The target is an EfeO-type cupredoxin-like domain-containing protein from an unclassified Bdellovibrio.

Target sequence: MKKIFIALVAILNLQIAYAKDKPQTISLSVTENGFEPSEIKVKPGTHVILKVTRKTDQTCATEIQIKEKKIKQKLDKDKVATVDIGTLQKGDIRFACGMDMISGHIIAE

Starting antibody Fv, numbered sequentially along each chain: VH: QVQLVQSGAEVKKPGASVKVSCKASGYTFTDSGIHWVRQAPGQGLEYMGWINPESGAANYAQKFQGRVTMTRDTSISTVYMEVRRLRSDDTAVYYCATSVDDDYVWGQGTLVTVSS VL: DIVMTQSPSSLSASVGDRVTITCRASQNIFNDVHWYQHEPGKAPKLLIYAASNLAGGVTSRFSGSGSGTDFTLTISTLQPEDFATYYCLQVLRHPLTFGGGTKVDIK

This is the structural model for those sequences.
């Protein structure tokens, strides 16, 4: 009796964890002006995936980097790059070009 | 070690041009951009613009648009910054700078003196 | 262009003093400010990046704070080697722009 009940509780906890894990996809462009949008707002606990498209050669952003997440990824012109940020806690996650000049922010609040 | 080594000091007359070089070493030259900053005597630091060494694309602060050209030669890991139609207020120390894998590296500076 | 208004333009202080330098941005720049120390005859030295992060190899006497439009560099206990000019730099968008600088003289 107790062993069956413990196993059922463990199965329920696994199902809740899996149901919580849907990512939010956000499109991001690199233009001559920088990242567009340069500010992204999400709720804390959101799993964020960026879809990044560089539309110009007139940019420092031939790479995107997110130092807090140890992410550095090439952005080929006119090709969508998928950047998985992971689940964000309350705070400000800065992303920048590979030269750390132009930037944008993901605000989880 | 990431290093930027600039060409030597120059003396020029008004109306001339100057071309300052910045040679990079210690990293893959095409992986990071090169910024240019200057400081006139008794003045603060002034941002001039940047060049992408991979593509050769450059972007200039508005004040320098039309007078400044940045180029590179990937075979020798070198960027160049040229100022045309020099004026006396272009007298300054010119710096190149880069950021590679959390290394923030500046060249030693190049004094350009414009005097009649 | 984003204007960075830095103050004071100069100050005199004694060894051991706490020194505070401010920058105000003409628009929201989040935490996208760096602080540089510049000594005559040397290249500029990064002290603080992204408003509050101490650069590698920089003494913890330096600290940065602020967000949005108002930013502060603090030297907790001024030392003789801190005689220099200090600059803020906004790094949100092109063109990057420096503050006017703060010259710190040792009294």
């Amino acid at each position: 009796m107790k062993k069956i009940f413990i196993a059922l509780v463990a199965i329920l906890n696994l199902q809740i964890a899996y149901a919580k894990d849907k990512p939010q996809t956000i499109s991001l462009s690199v233009t001559e002006n920088g990242f567009e949008p340069s500010e992204i707002k999400v709720k804390p606990g959101t799993h964020v995936i960026l879809k990044v498209t560089r539309k110009t050669d007139q940019t420092c952003a031939t790479e995107i980097q997110i130092k807090e997440k140890k992410i550095k990824q090439k952005l080929d012109k006119d090709k969508v790059a998928t950047v998985d940020i992971g689940t964000l806690q309350k705070g400000d996650i800065r992303f920048a070009c590979g030269m750390d000049m132009i930037s944008g922010h993901i605000i989880a609040e | 070690q990431v290093q930027l080594v600039q060409s030597g000091a120059e003396v020029k007359k008004p109306g001339a041009s100057v071309k300052v070089s910045c040679k990079a070493s210690g990293y893959t030259f095409t992986d990071s951009g090169i910024h240019w900053v200057r400081q006139a005597p008794g003045q603060g630091l002034e941002y001039m613009g940047w060049i992408n060494p991979e593509s050769g694309a450059a972007n200039y602060a508005q004040k320098f648009q039309g007078r400044v050209t940045m180029t590179r030669d990937t075979s020798i890991s070198t960027v160049y910054m040229e100022v045309r139609r020099l004026r006396s207020d272009d007298t300054a120390v010119y710096y190149c700078a880069t950021s590679v894998d959390d290394d923030y590296v500046w060249g030693q500076g190049t004094l350009v003196t414009v005097s009649s | 262009d984003i204007v960075m208004t830095q103050s004071p333009s100069s100050l005199s202080a004694s060894v051991g003093d706490r020194v505070t330098i401010t920058c105000r941005a003409s628009q929201n720049i989040f935490n996208d400010v760096h602080w540089y120390q510049h000594e005559p005859g040397k290249a500029p030295k990064l002290l603080i990046y992204a408003a509050s992060n101490l650069a590698g190899g920089v003494t913890s006497r330096f600290s940065g704070s602020g967000s949005g439009t108002d930013f502060t560099l603090t030297i907790s206990t001024l030392q003789p080697e801190d005689f220099a000019t200090y600059y803020c730099l906004q790094v949100l968008r092109h063109p990057l722009t420096f503050g006017g600088g703060t010259k710190v003289d040792i009294k």

All structures and binding changes described here are computed by a model, and none is measured.

## Round 1: light F30H and H94F

Light F30H in CDR-L1 and light H94F in CDR-L3 together leave predicted binding about the same. Light H30 rests against target E39 and H105 as the phenylalanine did, and adds a hydrogen bond to E39. Light position 94 only grazes the target with either ring, and light D32 loses its packing against target R94. The starting design is kept.

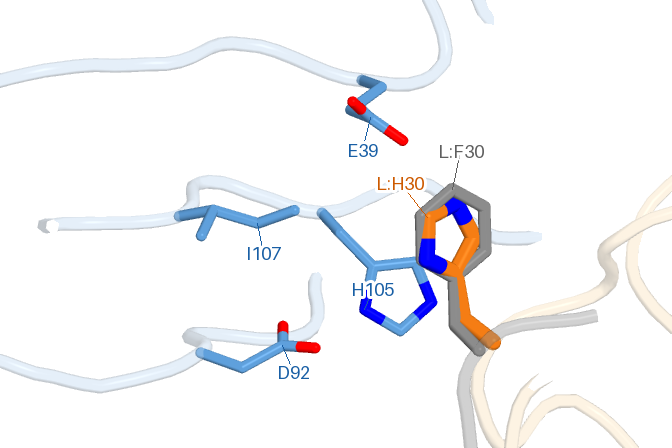
Light F30H is shown near target E39 and H105, with the old side chain gray, the new one orange and target residues blue. These views use one predicted model apiece and draw its polar contacts as dashes; only those that persist from model to model count as bonds in the text.

## Round 2: light L96I

Light L96I in CDR-L3 is predicted to be harmless but no help, and is not kept. Leucine and isoleucine offer similar hydrophobic surfaces, and both sit against target M101. New contacts elsewhere, including light F30 against target I107, bring no net gain.

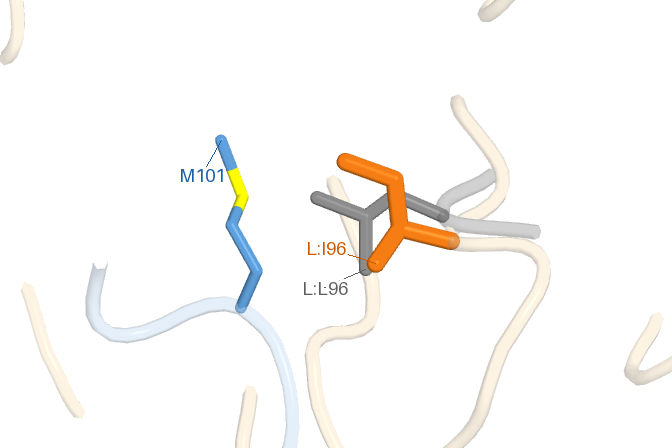
Light L96I is shown beside target M101.

## Round 3: heavy D102E and light N31H

With heavy D102E in CDR-H3 and light N31H in CDR-L1, the design comes out level in the prediction. The longer heavy E102 keeps its charge but loses the salt bridge to target K67. Light position 31 trades faint contact with target R94 and H105 for faint contact with target D92. Neither substitution is retained.

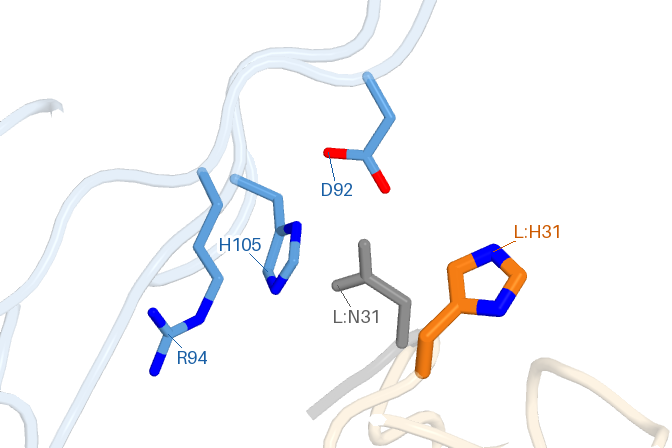
Light N31H is shown with target D92, R94 and H105.

## Round 4: light N31T

Light N31T makes no appreciable difference to predicted binding and is set aside. Like asparagine, the small, polar threonine only skims target R94 and H105, and it also brushes target D92. This position seems too peripheral to contribute much.

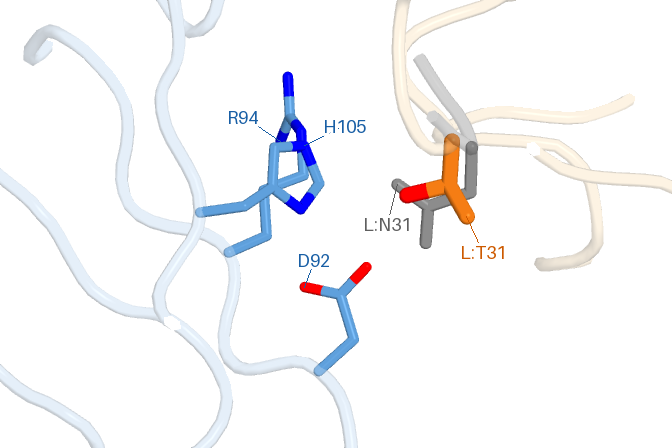
Light N31T appears beside target D92, R94 and H105.

## Round 5: heavy D101E and Y104D

Heavy D101E and Y104D, both in CDR-H3, are predicted to be neutral as a pair. The salt bridge from heavy D101 to target K72 and the hydrogen bond from heavy Y104 to target D100 disappear, and neither new residue finds a stable partner. These polar links appear dispensable, perhaps because water competes for them. The starting design remains the best design so far.

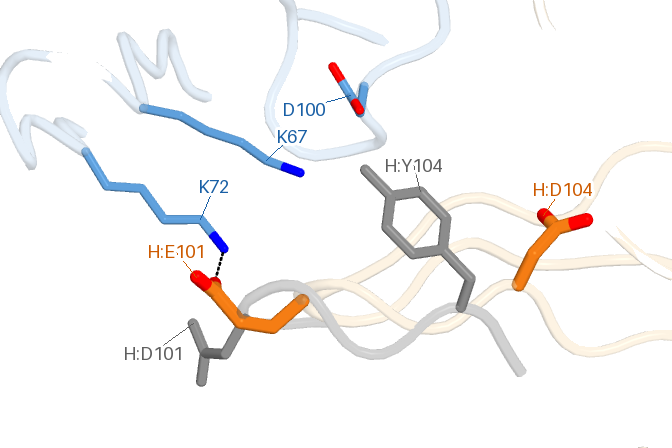
Heavy Y104D and D101E are shown with target K67, K72 and D100.

## Round 6: light D32R

Light D32R in CDR-L1 is predicted to diminish binding greatly and is discarded. The original aspartate forms a salt bridge with target R94 and hydrogen bonds with target S103 and H105. The variant cannot be placed reliably on the target, so its contacts are unknown. A likely explanation is that a long, positive side chain repels target R94 and disrupts this polar network.

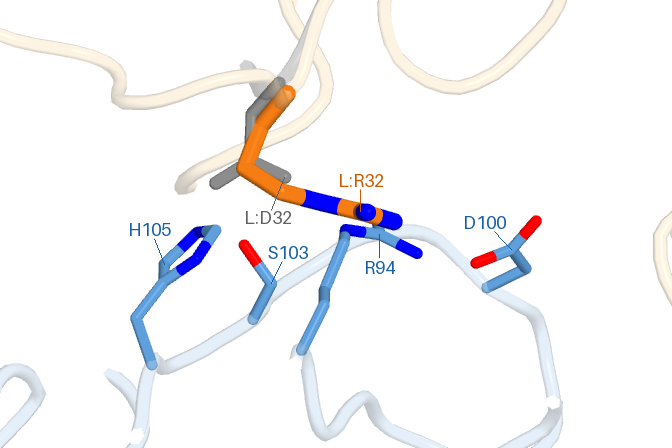
Light D32R, overlaid on the earlier design's pose, is shown with target R94, S103 and H105.

## Round 7: heavy S32W and light F30Y

Heavy S32W in CDR-H1 with light F30Y roughly ties the best design so far by the score. Where serine hardly reached target M99, tryptophan lies against target K72, G98 and M99. Light Y30 preserves the ring's packing and adds a hydrogen bond to target E39. However, heavy D102 now sits near the similarly negative target D100, which may offset these gains. The pair is not kept.

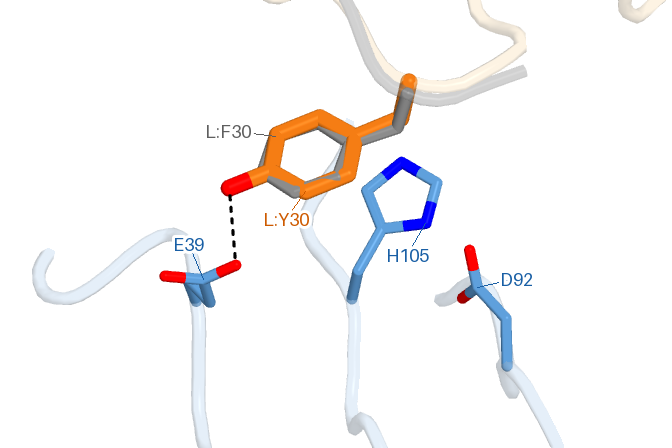
Light F30Y is shown with target E39, D92 and H105.

## Round 8: heavy Y104H

Heavy Y104H is predicted to bind neither better nor worse, and is dropped. The shorter histidine gives up the hydrogen bond to target D100 and merely brushes target D100 and M101. As in round 5, that bond seems to count for little.

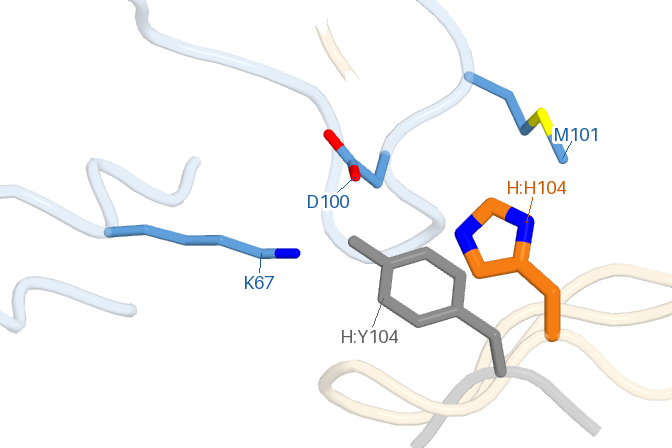
Heavy Y104H appears near target K67, D100 and M101.

## Round 9: heavy N59T

The prediction is essentially unmoved by heavy N59T in CDR-H2. Both side chains have only glancing contact with target Q58. Elsewhere, light R93 gains a salt bridge to target E36 while heavy W50 loses its packing against target Q58, shifts that may cancel. The starting design still stands.

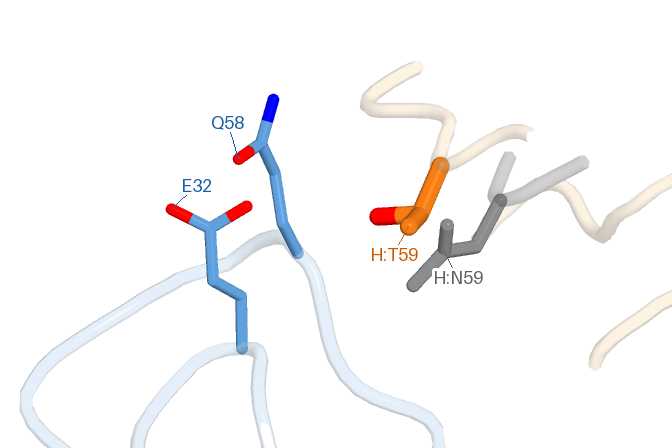
Heavy N59T is shown beside target E32 and Q58.

## Round 10: heavy W50F and D101W

Heavy W50F in CDR-H2 and heavy D101W in CDR-H3 are predicted to boost binding greatly, and both are carried forward. Phenylalanine covers the same target Q58, T59 and C60 as tryptophan did, with less bulk. Heavy W101 replaces the salt bridge to target K72 with packing, for which lysine's long aliphatic stem is well suited.

Heavy N59 also gains a hydrogen bond to the backbone of target E32, hinting that the smaller ring lets CDR-H2 settle more snugly. This round alone cannot divide the credit between the substitutions.

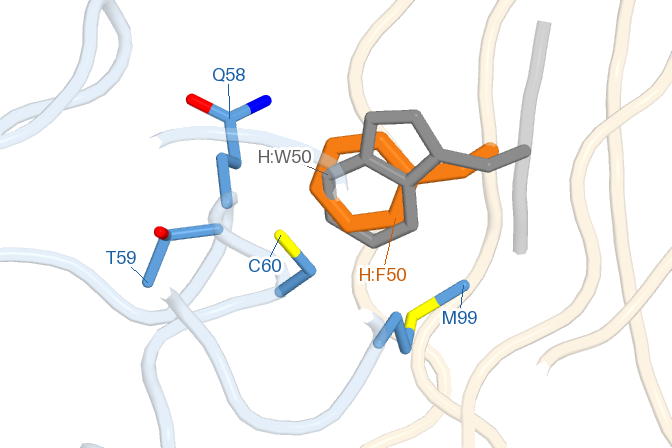
Heavy W50F is shown with target Q58, T59, C60 and M99.

## Round 11: light H94F and L96I

Adding light H94F and L96I gives a design that comes out ahead in the prediction and becomes the best design so far. Light F94 keeps the main-chain hydrogen bond that histidine now makes with target N33, and also packs against that residue. Light I96 meets target M101 as leucine did.

Both substitutions appeared without benefit in rounds 1 and 2. Their value may depend on each other or on the new heavy chain, so a neutral substitution can be worth retesting in another background.

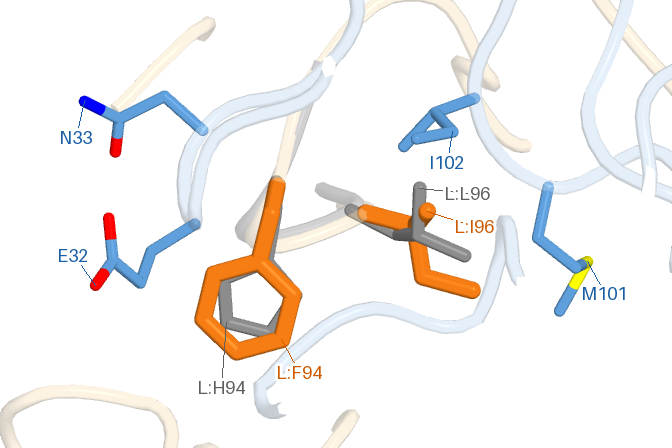
Light H94F and L96I are shown with target E32, N33, M101 and I102.

## Round 12: heavy N52S and light F94R

Heavy N52S in CDR-H2 combined with light F94R is far inferior by the score and is rejected. The shorter serine loses asparagine's hydrogen bond to the backbone of target D57. Light R94 leaves target N33 and bonds to the backbone of target E32, while heavy N59 loses its own bond there. Either substitution, or both, could be responsible.

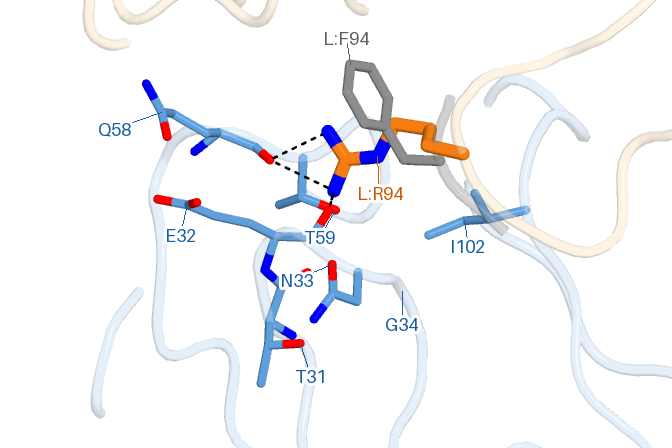
Light F94R is shown among target residues including E32, N33 and I102.

## Round 13: heavy F50W

Heavy F50W, which restores the original tryptophan, is predicted to bind far worse. The larger ring still meets target T59 and C60 but no longer packs against target Q58. Heavy N52 and S55 lose their hold on target D57, and heavy A58 loses its backbone hydrogen bond to target Q58. New contacts, including a salt bridge from heavy E54 to target K74, do not compensate.

This reversal isolates heavy F50 as important in the current design, probably because extra bulk displaces the rest of CDR-H2. Phenylalanine stays.

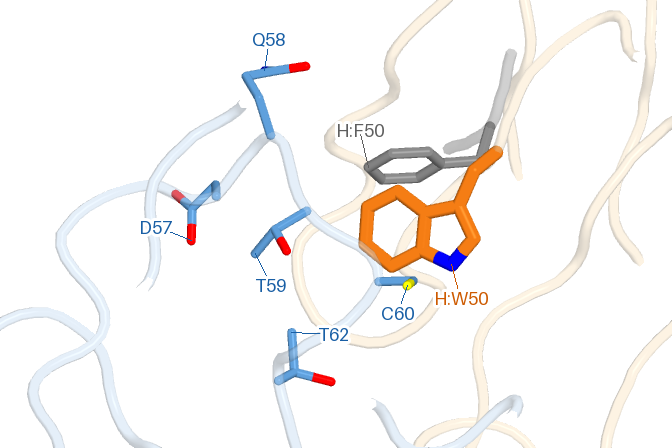
Heavy F50W appears with target D57, Q58, T59 and C60.

## Round 14: light V91A and F94Y

Together, light V91A and F94Y in CDR-L3 are predicted to be very harmful, and neither is kept. Alanine preserves valine's packing against target M101 and its backbone hydrogen bonds to target S103. Tyrosine, however, abandons target N33, bonding to the backbone of target C60 and leaning on target I102. The contacts suggest that its hydroxyl redirects the ring, though a cost from the smaller alanine cannot be excluded.

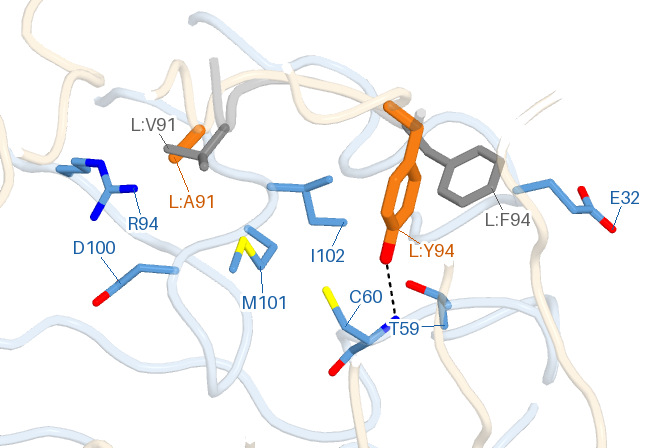
Light V91A and F94Y are shown with target residues including C60, M101 and I102.

## Round 15: light Y49L

Light Y49L, a framework substitution, is predicted to be helpful and joins the best design so far. Both tyrosine and the smaller leucine lie at the fringe of the interface, scarcely reaching target K67 and D100. The contacts do not explain the gain.

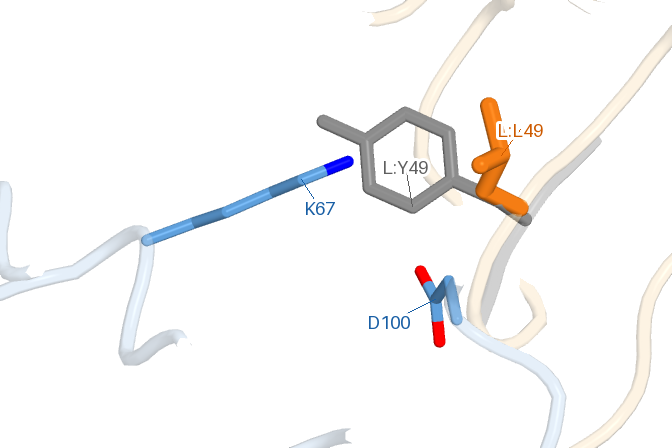
Light Y49L is shown near target K67 and D100.

## Round 16: light F94L

Light F94L comes out far behind in the prediction and is not adopted. Leucine settles against target I102, losing both the packing and the main-chain hydrogen bond with target N33. Neighboring light R93 also loses its contact with target N33 and its salt bridge to target E36. Hydrophobicity alone is apparently insufficient, and the flat phenyl ring may hold this stretch of CDR-L3 in place.

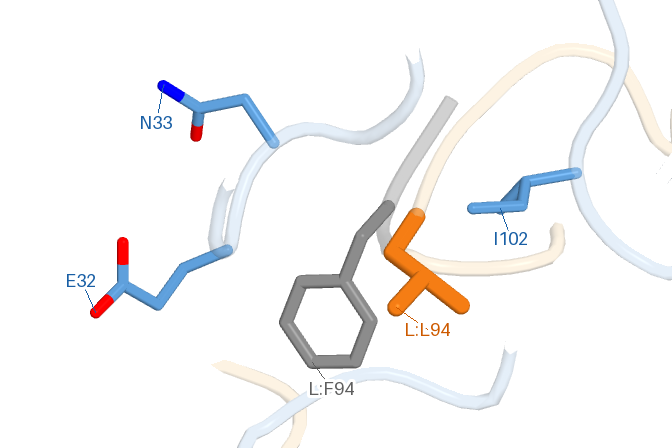
Light F94L appears beside target E32, N33 and I102.

## The final design

The overall best design carries heavy W50F and D101W with light Y49L, H94F and L96I. It is predicted to bind far better than the start, and its interface is modelled with confidence.

Final sequence: VH: QVQLVQSGAEVKKPGASVKVSCKASGYTFTDSGIHWVRQAPGQGLEYMGFINPESGAANYAQKFQGRVTMTRDTSISTVYMEVRRLRSDDTAVYYCATSVWDDYVWGQGTLVTVSS VL: DIVMTQSPSSLSASVGDRVTITCRASQNIFNDVHWYQHEPGKAPKLLILAASNLAGGVTSRFSGSGSGTDFTLTISTLQPEDFATYYCLQVLRFPITFGGGTKVDIK

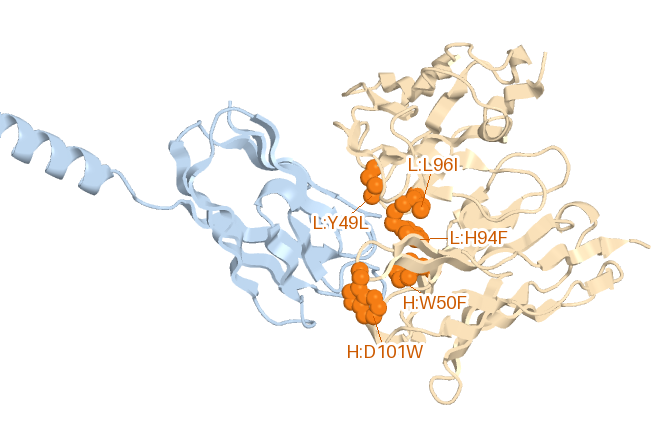
The final complex is shown with the target pale blue, the binder pale orange and the side chains that differ from the start as orange spheres.

## What this target wants from a binder

On the heavy chain, the predictions favor phenylalanine at position 50, against target Q58, T59 and C60. This compact ring seems to leave room for the rest of CDR-H2 to engage target D57 and Q58. Heavy W101 belongs to the favored design, but its own contribution is never isolated.

On the light chain, they favor an acidic D32 facing target R94, S103 and H105, and a phenyl ring at position 94 against target N33, with light R93 pairing with target E36. Aliphatic light V91 and I96 cover target M101, while the backbone of light V91 and L92 bonds to target S103. Several rings appear acceptable at light position 30, and leucine is preferred to tyrosine at light position 49 for reasons that remain unclear.

The predictions argue against arginine at light position 32, tryptophan at heavy position 50 and leucine at light position 94. Arginine and tyrosine at that last position are also suspect, though each is tested only with another substitution. Polar swaps at light position 31 and heavy positions 59, 101, 102 and 104 offer little predicted benefit in the starting design.